User: Which surface of this Photobacterium acyltransferase does the 71-residue minibinder cover?

Target: MSLENGFPLIQGPIKIYIGNNTCLNGALSIHGHPDSGCCEIRMGENCYIGWQTGISVGKKVLIGDNVMIAGRTSINAHSGHSPGLDRYKPPEMADLVIEDDVWICTGVNIVKPVTIGRGAVVASGCVVTKDVPPNVLFAGNPGKVIRTLRGNE

Starting binder: SYYQFDISGTPDKMVDDALENNKKVFSKKNLQELRREGEKIKKEGEKKGLSDEEMGNYLFRVFLEVPQRSQ

Predicted starting complex, target first:
């Protein structure tokens, strides 16, 4: 575990788990929402969390091993109100899962709880509104699968 | 293995939890330093009138810094 370029801002209550050799870059913010009762963020081993990343936790944010999250990423695991006329109803709380070996590029915005599958690459500036399959390049606003990745690509 | 931090409750609880939950991943030297720095932050925070949440943020900074000292 290492800390670069300043200290995170934490608004709790929240439980924080950090694996070995994970690097947290500066200006990281983590917000545990009090209305969920039990917020948790878990980061696996050998991760990198880039500068100015913001994480809003509704229930659990589960980040696997060897995950790279580039700078200025927004992860909104407590958001997900319907855009329709039922938007005034509380959102359903769910876990946000980033599986092993995922690479989230600069300026990505994950707008609700999703699962990002093992080995996926989420391209710069992508707006993630749905689950990302494993081993794909996922890009755009709204994000979509561009192609499947191979081990030598 | 994980480093564990529970940012809830009183500063005393946060320090006690950090010491207990991380005793297998921190060295004895780091645990002693965490305790010392935790008491210092608690005393300074009480003098300045900081809330439990404000003190919790300073304690979390110490939890992240201590493992990086003289490893």
């Amino acid at each position: 575990m290492s800390l670069e370029n300043g200290f995170p801002l934490i608004q709790g209550p929240i439980k924080i788990y950090i694996g070995n050799n994970t690097c947290l870059n500066g200006a990281l913010s983590i917000h545990g929402h009090p209305d969920s009762g039990c917020c948790e963020i878990r980061m696996g081993e050998n991760c990198y969390i880039g500068w100015q990343t913001g994480i809003s936790v509704g229930k659990k944010v589960l980040i696997g091993d060897n995950v790279m999250i580039a700078g200025r990423t927004s992860i909104n695991a407590h958001s997900g109100h319907s855009p329709g006329l039922d938007r005034y109803k509380p959102p359903e709380m769910a876990d946000l899962v980033i599986e092993d070996d995922v690479w989230i590029c600069t300026g990505v915005n994950i707008v609700k709880p999703v699962t990002i599958g093992r080995g996926a690459v989420v391209a710069s500036g992508c707006v993630v509104t749905k689950d990302v399959p494993p081993n794909v390049l996922f890009a755009g606003n709204p994000g979509k699968v561009i192609r499947t990745l191979r081990g030598n690509e | 293995s994980y480093y564990q931090f529970d940012i809830s409750g009183t500063p005393d609880k946060m320090v006690d939890d950090a010491l207990e939950n991380n005793k297998k991943v921190f060295s004895k030297k780091n645990l002693q330093e965490l305790r010392r720095e935790g008491e210092k932050i608690k005393k300074e925070g009480e003098k300045k009138g900081l809330s439990d949440e404000e003190m919790g943020n300073y304690l979390f900074r110490v939890f992240l810094e201590v493992p990086q000292r003289s490893q």

Expert: It covers an exposed strand edge and the N-terminal stretch beside it. The binder's strand pairs with target Ile14, Ile16 and Ile18 through backbone hydrogen bonds, while its third helix lies over a largely hydrophobic patch that includes target Met1, Leu3, Phe7, Pro8 and Ile10. All structures and binding effects described here come from computer prediction, not laboratory measurement.

User: With the starting binder as the parent, what do p.Asn57Asp and p.Phe60Tyr do?

Expert: Together they are predicted to be strongly deleterious. In the parent's third helix, Asn57 hydrogen-bonds to the backbone of target Ile10, and Phe60 nestles among target Pro8, Ile10, Ile16 and Ile18. The mutant cannot be placed reliably on the target. Burying a new charge or hydroxyl may be costly, but either edit could be responsible.

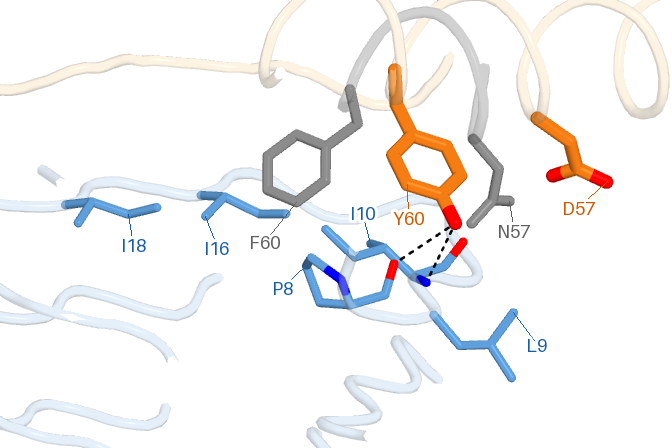
Binder edits p.Asn57Asp and p.Phe60Tyr, with old side chains gray, new ones orange, and target Pro8, Leu9, Ile10, Ile16 and Ile18 blue. Throughout, dashed lines are the polar contacts of just the one model drawn; the discussion ignores those that don't recur across predictions.

User: What about p.Ile7Val, in the strand?

Expert: It is predicted to be beneficial, and this mutant becomes the parent. Like isoleucine, valine touches target Ile10 and Ile14 and forms a backbone hydrogen bond with the latter. The smaller, still beta-branched side chain may fit more easily, though the unchanged contacts do not explain the gain.

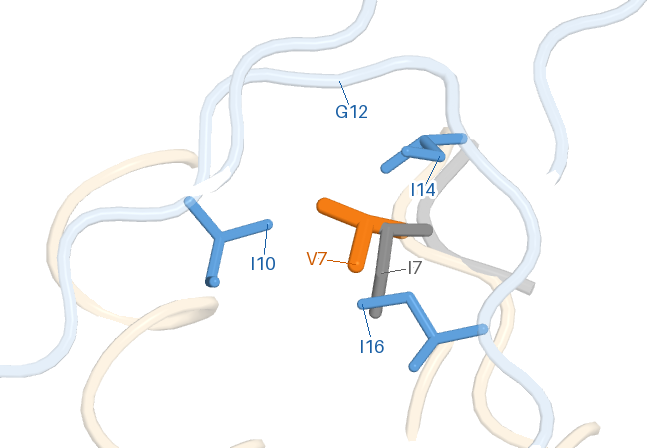
Binder edit p.Ile7Val with target Ile10, Gly12, Ile14 and Ile16.

User: And p.Ser1Gln with p.Leu50Tyr?

Expert: The pair is predicted to be beneficial, so both edits carry forward. Both lie in binder loops: position 1 only grazes target Ile18, Gly19, Asn20 and Glu45 before and after, and position 50 has no lasting target contact either way. The interface offers no clear reason for the improvement.

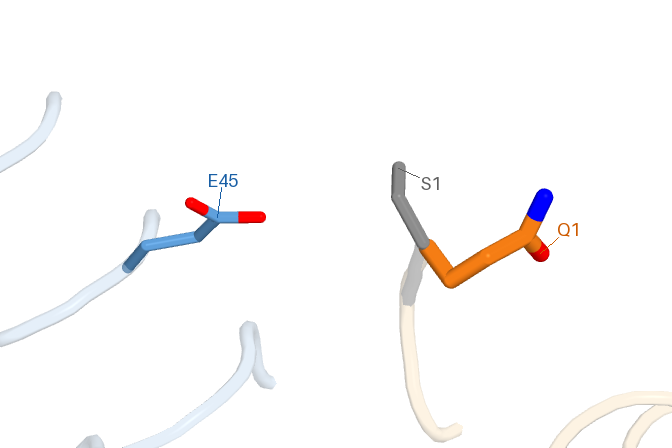
Binder edit p.Ser1Gln with target Glu45.

User: How does a mutant with p.Tyr3Ile and p.Gln68Ala fare?

Expert: It is predicted to be highly deleterious, and the parent stays. In the strand, Ile3 keeps the backbone hydrogen bond to target Ile18 but loses tyrosine's packing against target Met1 and Ile18. In the third helix, Gln68 rests on target Ser2, whereas alanine just brushes Met1. Either loss of packing could matter.

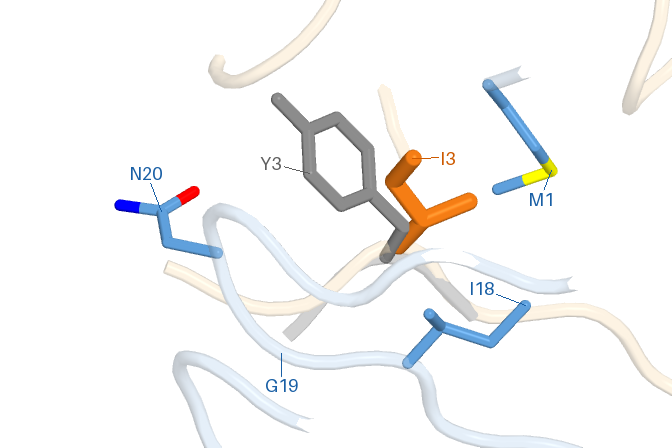
Binder edit p.Tyr3Ile with target Met1, Ile18, Gly19 and Asn20.

User: What happens with p.Arg61Lys and p.Leu64Gln?

Expert: These third-helix edits are predicted to be strongly deleterious together and are dropped. The parent's Arg61 lies against target Phe7, and its Leu64 against target Met1, Leu3, Pro8 and Leu24. No dependable pose emerges for the mutant. A polar amide plausibly suits that greasy patch poorly, though lysine may contribute.

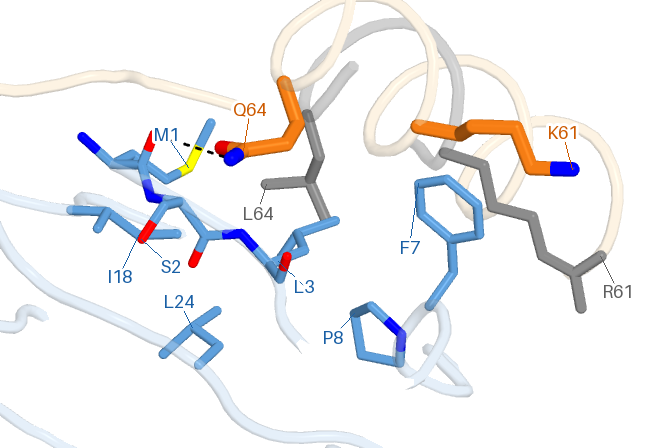
Binder edits p.Arg61Lys and p.Leu64Gln with target residues including Met1, Leu3, Phe7, Pro8 and Leu24.

User: What about p.Asn57Gly plus p.Glu65Asn?

Expert: A large deleterious effect is predicted, leaving the parent unchanged. Binder Asn57 touches target Leu9 and Ile10 and hydrogen-bonds to the Ile10 backbone; glycine merely skims Pro8 and Ile10. Further along the helix, position 65 trades a faint contact with target Phe7 for one with Met1. Binder Phe5, Tyr58 and Phe60 gain contacts with target Ile18, Leu3 and Leu24, respectively, while Arg61 leaves target Phe7. The lost hydrogen bond and glycine's tendency to loosen helices may outweigh those gains.

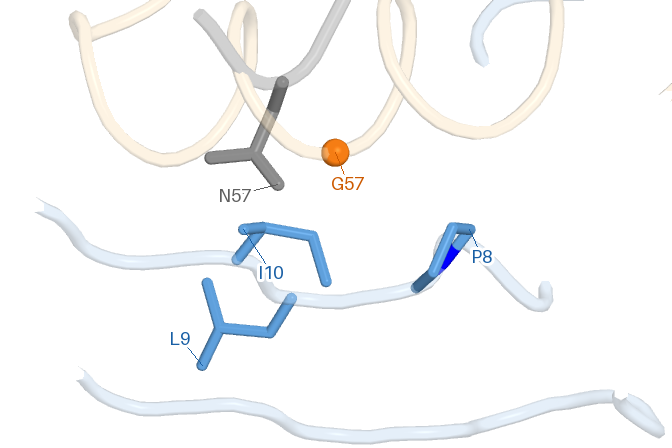
Binder edit p.Asn57Gly with target Pro8, Leu9 and Ile10.

User: And p.Phe5Val with p.Arg61Met?

Expert: The combination is predicted to be severely deleterious and is set aside. In the parent, Phe5 pairs through its backbone with target Ile16, and Arg61 covers target Phe7. The mutant's placement is too uncertain to read contacts from. Losing aromatic bulk in the strand, or a guanidinium group beside the target's ring, could be the cause.

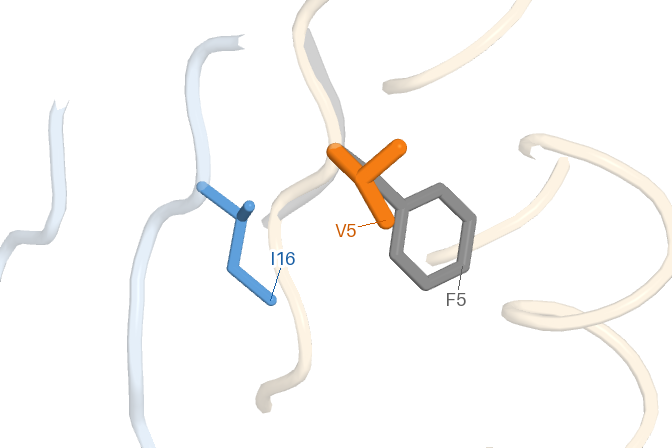
Binder edit p.Phe5Val with target Ile16.

User: What do p.Glu53Gln and p.Leu64Lys do?

Expert: They are predicted to be strongly deleterious as a pair, so neither is kept. Glu53, in the third helix, touches and hydrogen-bonds to target Gln11, while glutamine only grazes Gln11 and Gly12. Binder Lys64 keeps target Leu3 and reaches Phe7, but gives up Met1, Pro8 and Leu24. Binder Phe60 also shifts from target Ile16 to Leu3. A charge on the hydrophobic patch may displace the helix.

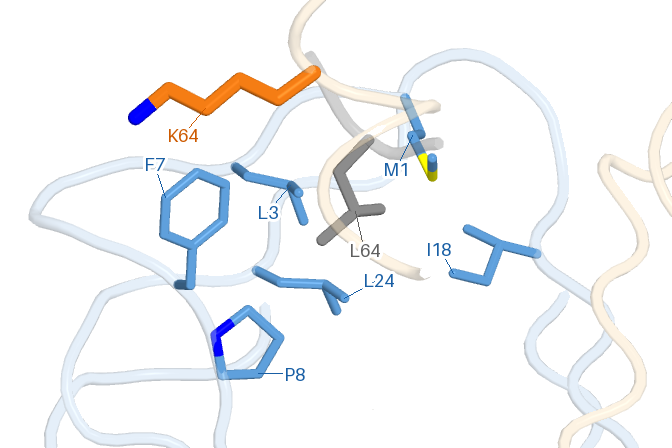
Binder edit p.Leu64Lys with target Met1, Leu3, Phe7, Pro8, Ile18 and Leu24.

User: How about p.Gln4Glu?

Expert: This edit is predicted to be highly deleterious, and the parent stands. Both side chains lie against target Tyr17 from the binder's strand. The edit adds a negative charge with little change in shape, and the contacts do not explain the drop.

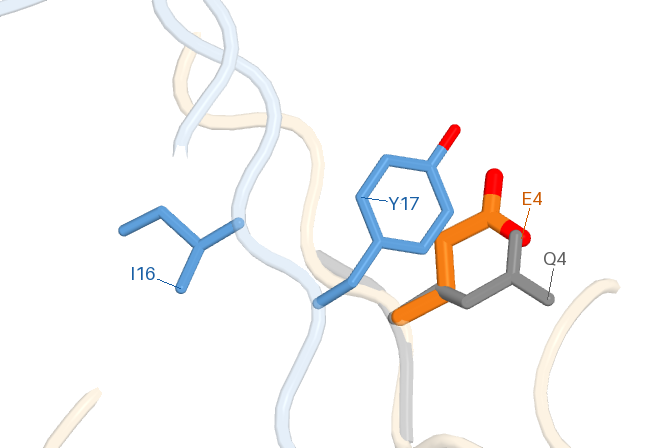
Binder edit p.Gln4Glu with target Ile16 and Tyr17.

User: And p.Asp16Lys?

Expert: The charge reversal is predicted to be neutral and is not adopted. Neither residue makes a sustained target contact from this spot in the first helix, which probably explains the tolerance.

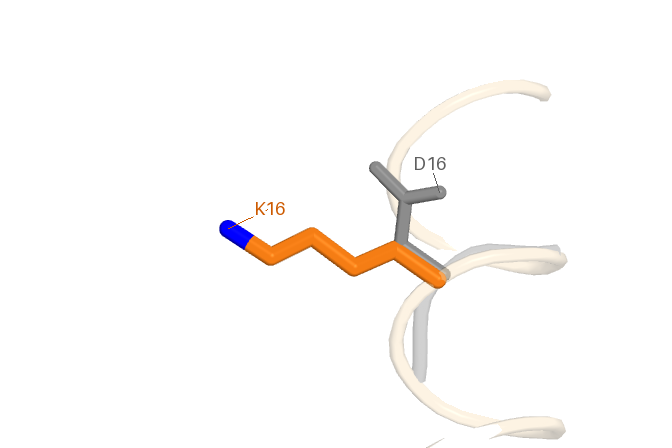
Binder edit p.Asp16Lys, with no target residue near enough to draw.

User: What comes of p.Glu53Gln with p.Leu64Val?

Expert: This mutant is predicted to be roughly neutral, so the parent remains. Binder Gln53 still touches target Gln11, but hydrogen-bonds to the backbone of Ile10 and Gly12 instead. Binder Val64 keeps target Met1 and Leu3, adds Ser2, and loses Pro8 and Leu24, while binder Val7 picks up target Gly12. Since the earlier lysine mutant also has p.Glu53Gln, the comparison suggests that position 64 prefers a hydrophobic side chain.

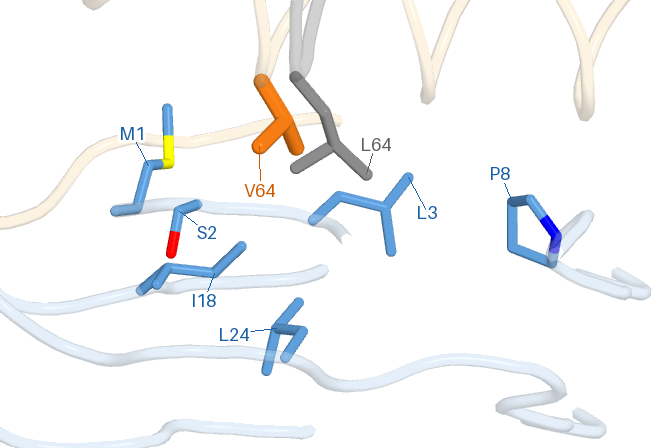
Binder edit p.Leu64Val with target Met1, Ser2, Leu3, Pro8, Ile18 and Leu24.

User: What about p.Phe60Tyr and p.Phe63Met?

Expert: The predicted effect is strongly deleterious, and both are discarded. The parent's Phe60 sits among target Pro8, Ile10, Ile16 and Ile18, and its Phe63, a helical turn away, touches target Met1. The mutant has no trustworthy docked arrangement. Tyrosine's hydroxyl may again be unwelcome, although the methionine's effect cannot be separated.

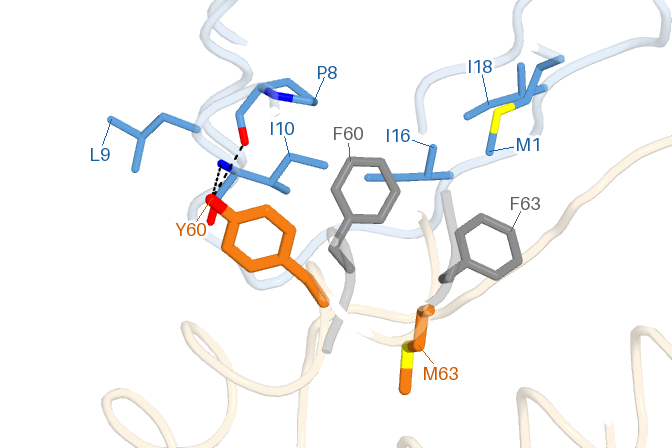
Binder edits p.Phe60Tyr and p.Phe63Met with target Met1, Pro8, Leu9, Ile10, Ile16 and Ile18.

User: And p.Phe60Trp with p.Gln68Phe?

Expert: These are predicted to be severely deleterious together, so the parent is retained. Binder Phe60 occupies that same hydrophobic site and Gln68 meets target Ser2, but their replacements cannot be located with confidence. Tryptophan may be too bulky, or phenylalanine may suit the serine's surroundings poorly.

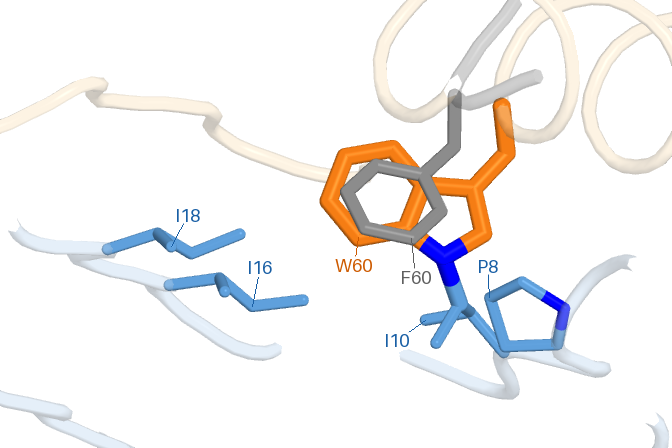
Binder edit p.Phe60Trp with target Pro8, Ile10, Ile16 and Ile18.

User: How do p.Lys28Glu and p.Pro67Lys fare?

Expert: They are predicted to be beneficial, giving a new parent. Position 28, in the second helix, has no persistent target contact in either form. Binder Pro67 hardly reaches target Met1, whereas lysine lies along Ile18 and hydrogen-bonds to the Gly19 backbone. Binder Asn57 loses its packing against target Ile10. The new contacts, and removing a proline from the third helix, are plausible reasons, though neither edit appears alone.

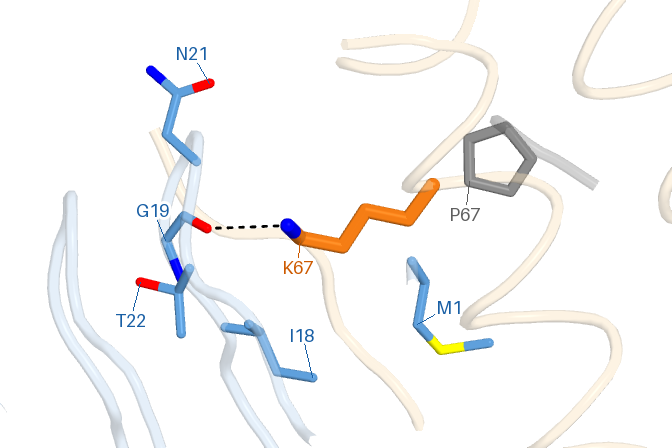
Binder edit p.Pro67Lys with target Met1, Ile18, Gly19, Asn21 and Thr22.

User: What about p.Phe60Tyr with p.Leu64Val?

Expert: That pairing is predicted to be strongly deleterious and is not kept. This parent's Phe60 contacts target Pro8, Ile10, Ile16 and Ile18, and its Leu64 contacts target Met1 and Leu24; the mutant finds no convincing pose. Valine is tolerated in an earlier background, while every Tyr60 mutant so far fares badly, so suspicion falls on the hydroxyl.

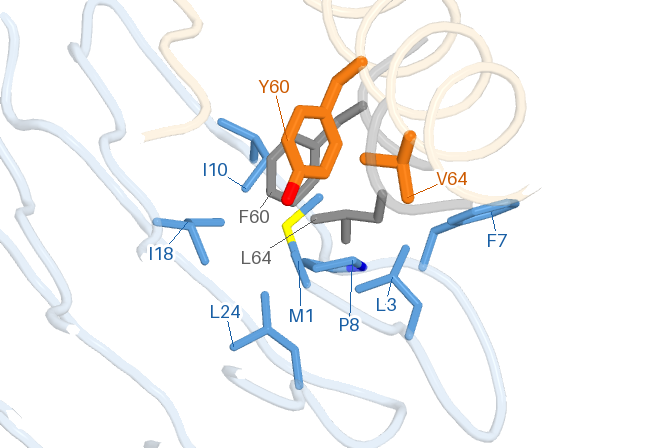
Binder edits p.Phe60Tyr and p.Leu64Val with target residues including Met1, Pro8, Ile10, Ile18 and Leu24.

User: And p.Gln4Glu with p.Pro11Phe?

Expert: Together they are predicted to be beneficial, and both carry forward. Binder position 4 still rests on target Tyr17, and position 11, in the first helix, has no stable target contact before or after. Elsewhere, binder Ser8 gains packing against target Pro13, and binder Glu53 gains contact with target Gln11 and a hydrogen bond to the Gly12 backbone. Since p.Gln4Glu alone is predicted to be highly deleterious in an earlier parent, context seems to matter. Replacing the proline may let the neighbouring loop settle differently.

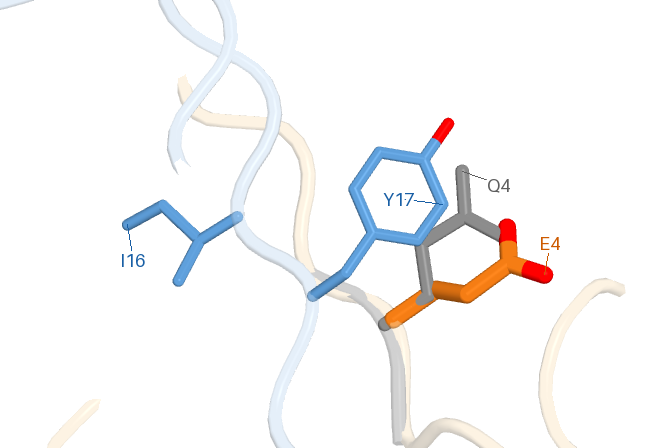
Binder edit p.Gln4Glu with target Ile16 and Tyr17.

User: Which design is best overall?

Expert: That last mutant, which is predicted to be far better than the start and has a confidently modelled interface. It carries p.Ser1Gln, p.Gln4Glu, p.Ile7Val, p.Pro11Phe, p.Lys28Glu, p.Leu50Tyr and p.Pro67Lys.

Final binder: QYYEFDVSGTFDKMVDDALENNKKVFSEKNLQELRREGEKIKKEGEKKGYSDEEMGNYLFRVFLEVKQRSQ

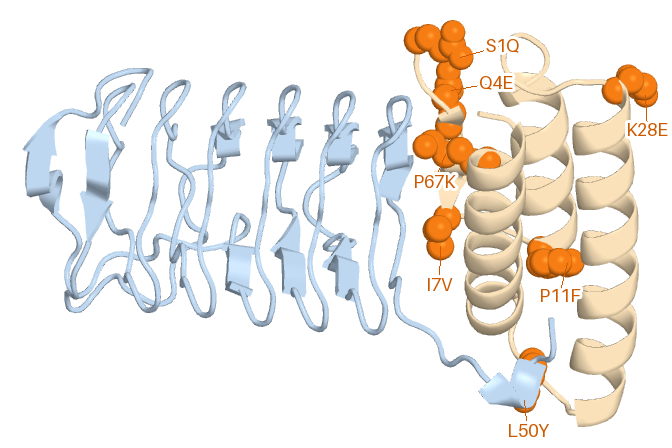
The final complex, with the target pale blue, the binder pale orange, and side chains that differ from the start as orange spheres.

User: What does this target want from a binder?

Expert: The predictions favor a strand whose positions 3, 5 and 7 pair with the backbone of target Ile18, Ile16 and Ile14, with aromatics retained at 3 and 5 and valine at 7. On the binder's third helix, they favor phenylalanine at 60 and a hydrophobic residue at 64, flanked by side chains that hydrogen-bond to the target backbone: Glu53 to Gly12, Asn57 to Ile10, and Lys67 to Gly19.

They disfavor tyrosine or tryptophan at binder position 60, glutamine or lysine at 64, aspartate or glycine at 57, smaller side chains at 3 and 5, and replacing Arg61. Most of these warnings rest on paired edits, so individual blame is uncertain. Overall, the predictions favor covering the target's hydrophobic patch with well-fitting nonpolar side chains and keeping polar groups around its rim.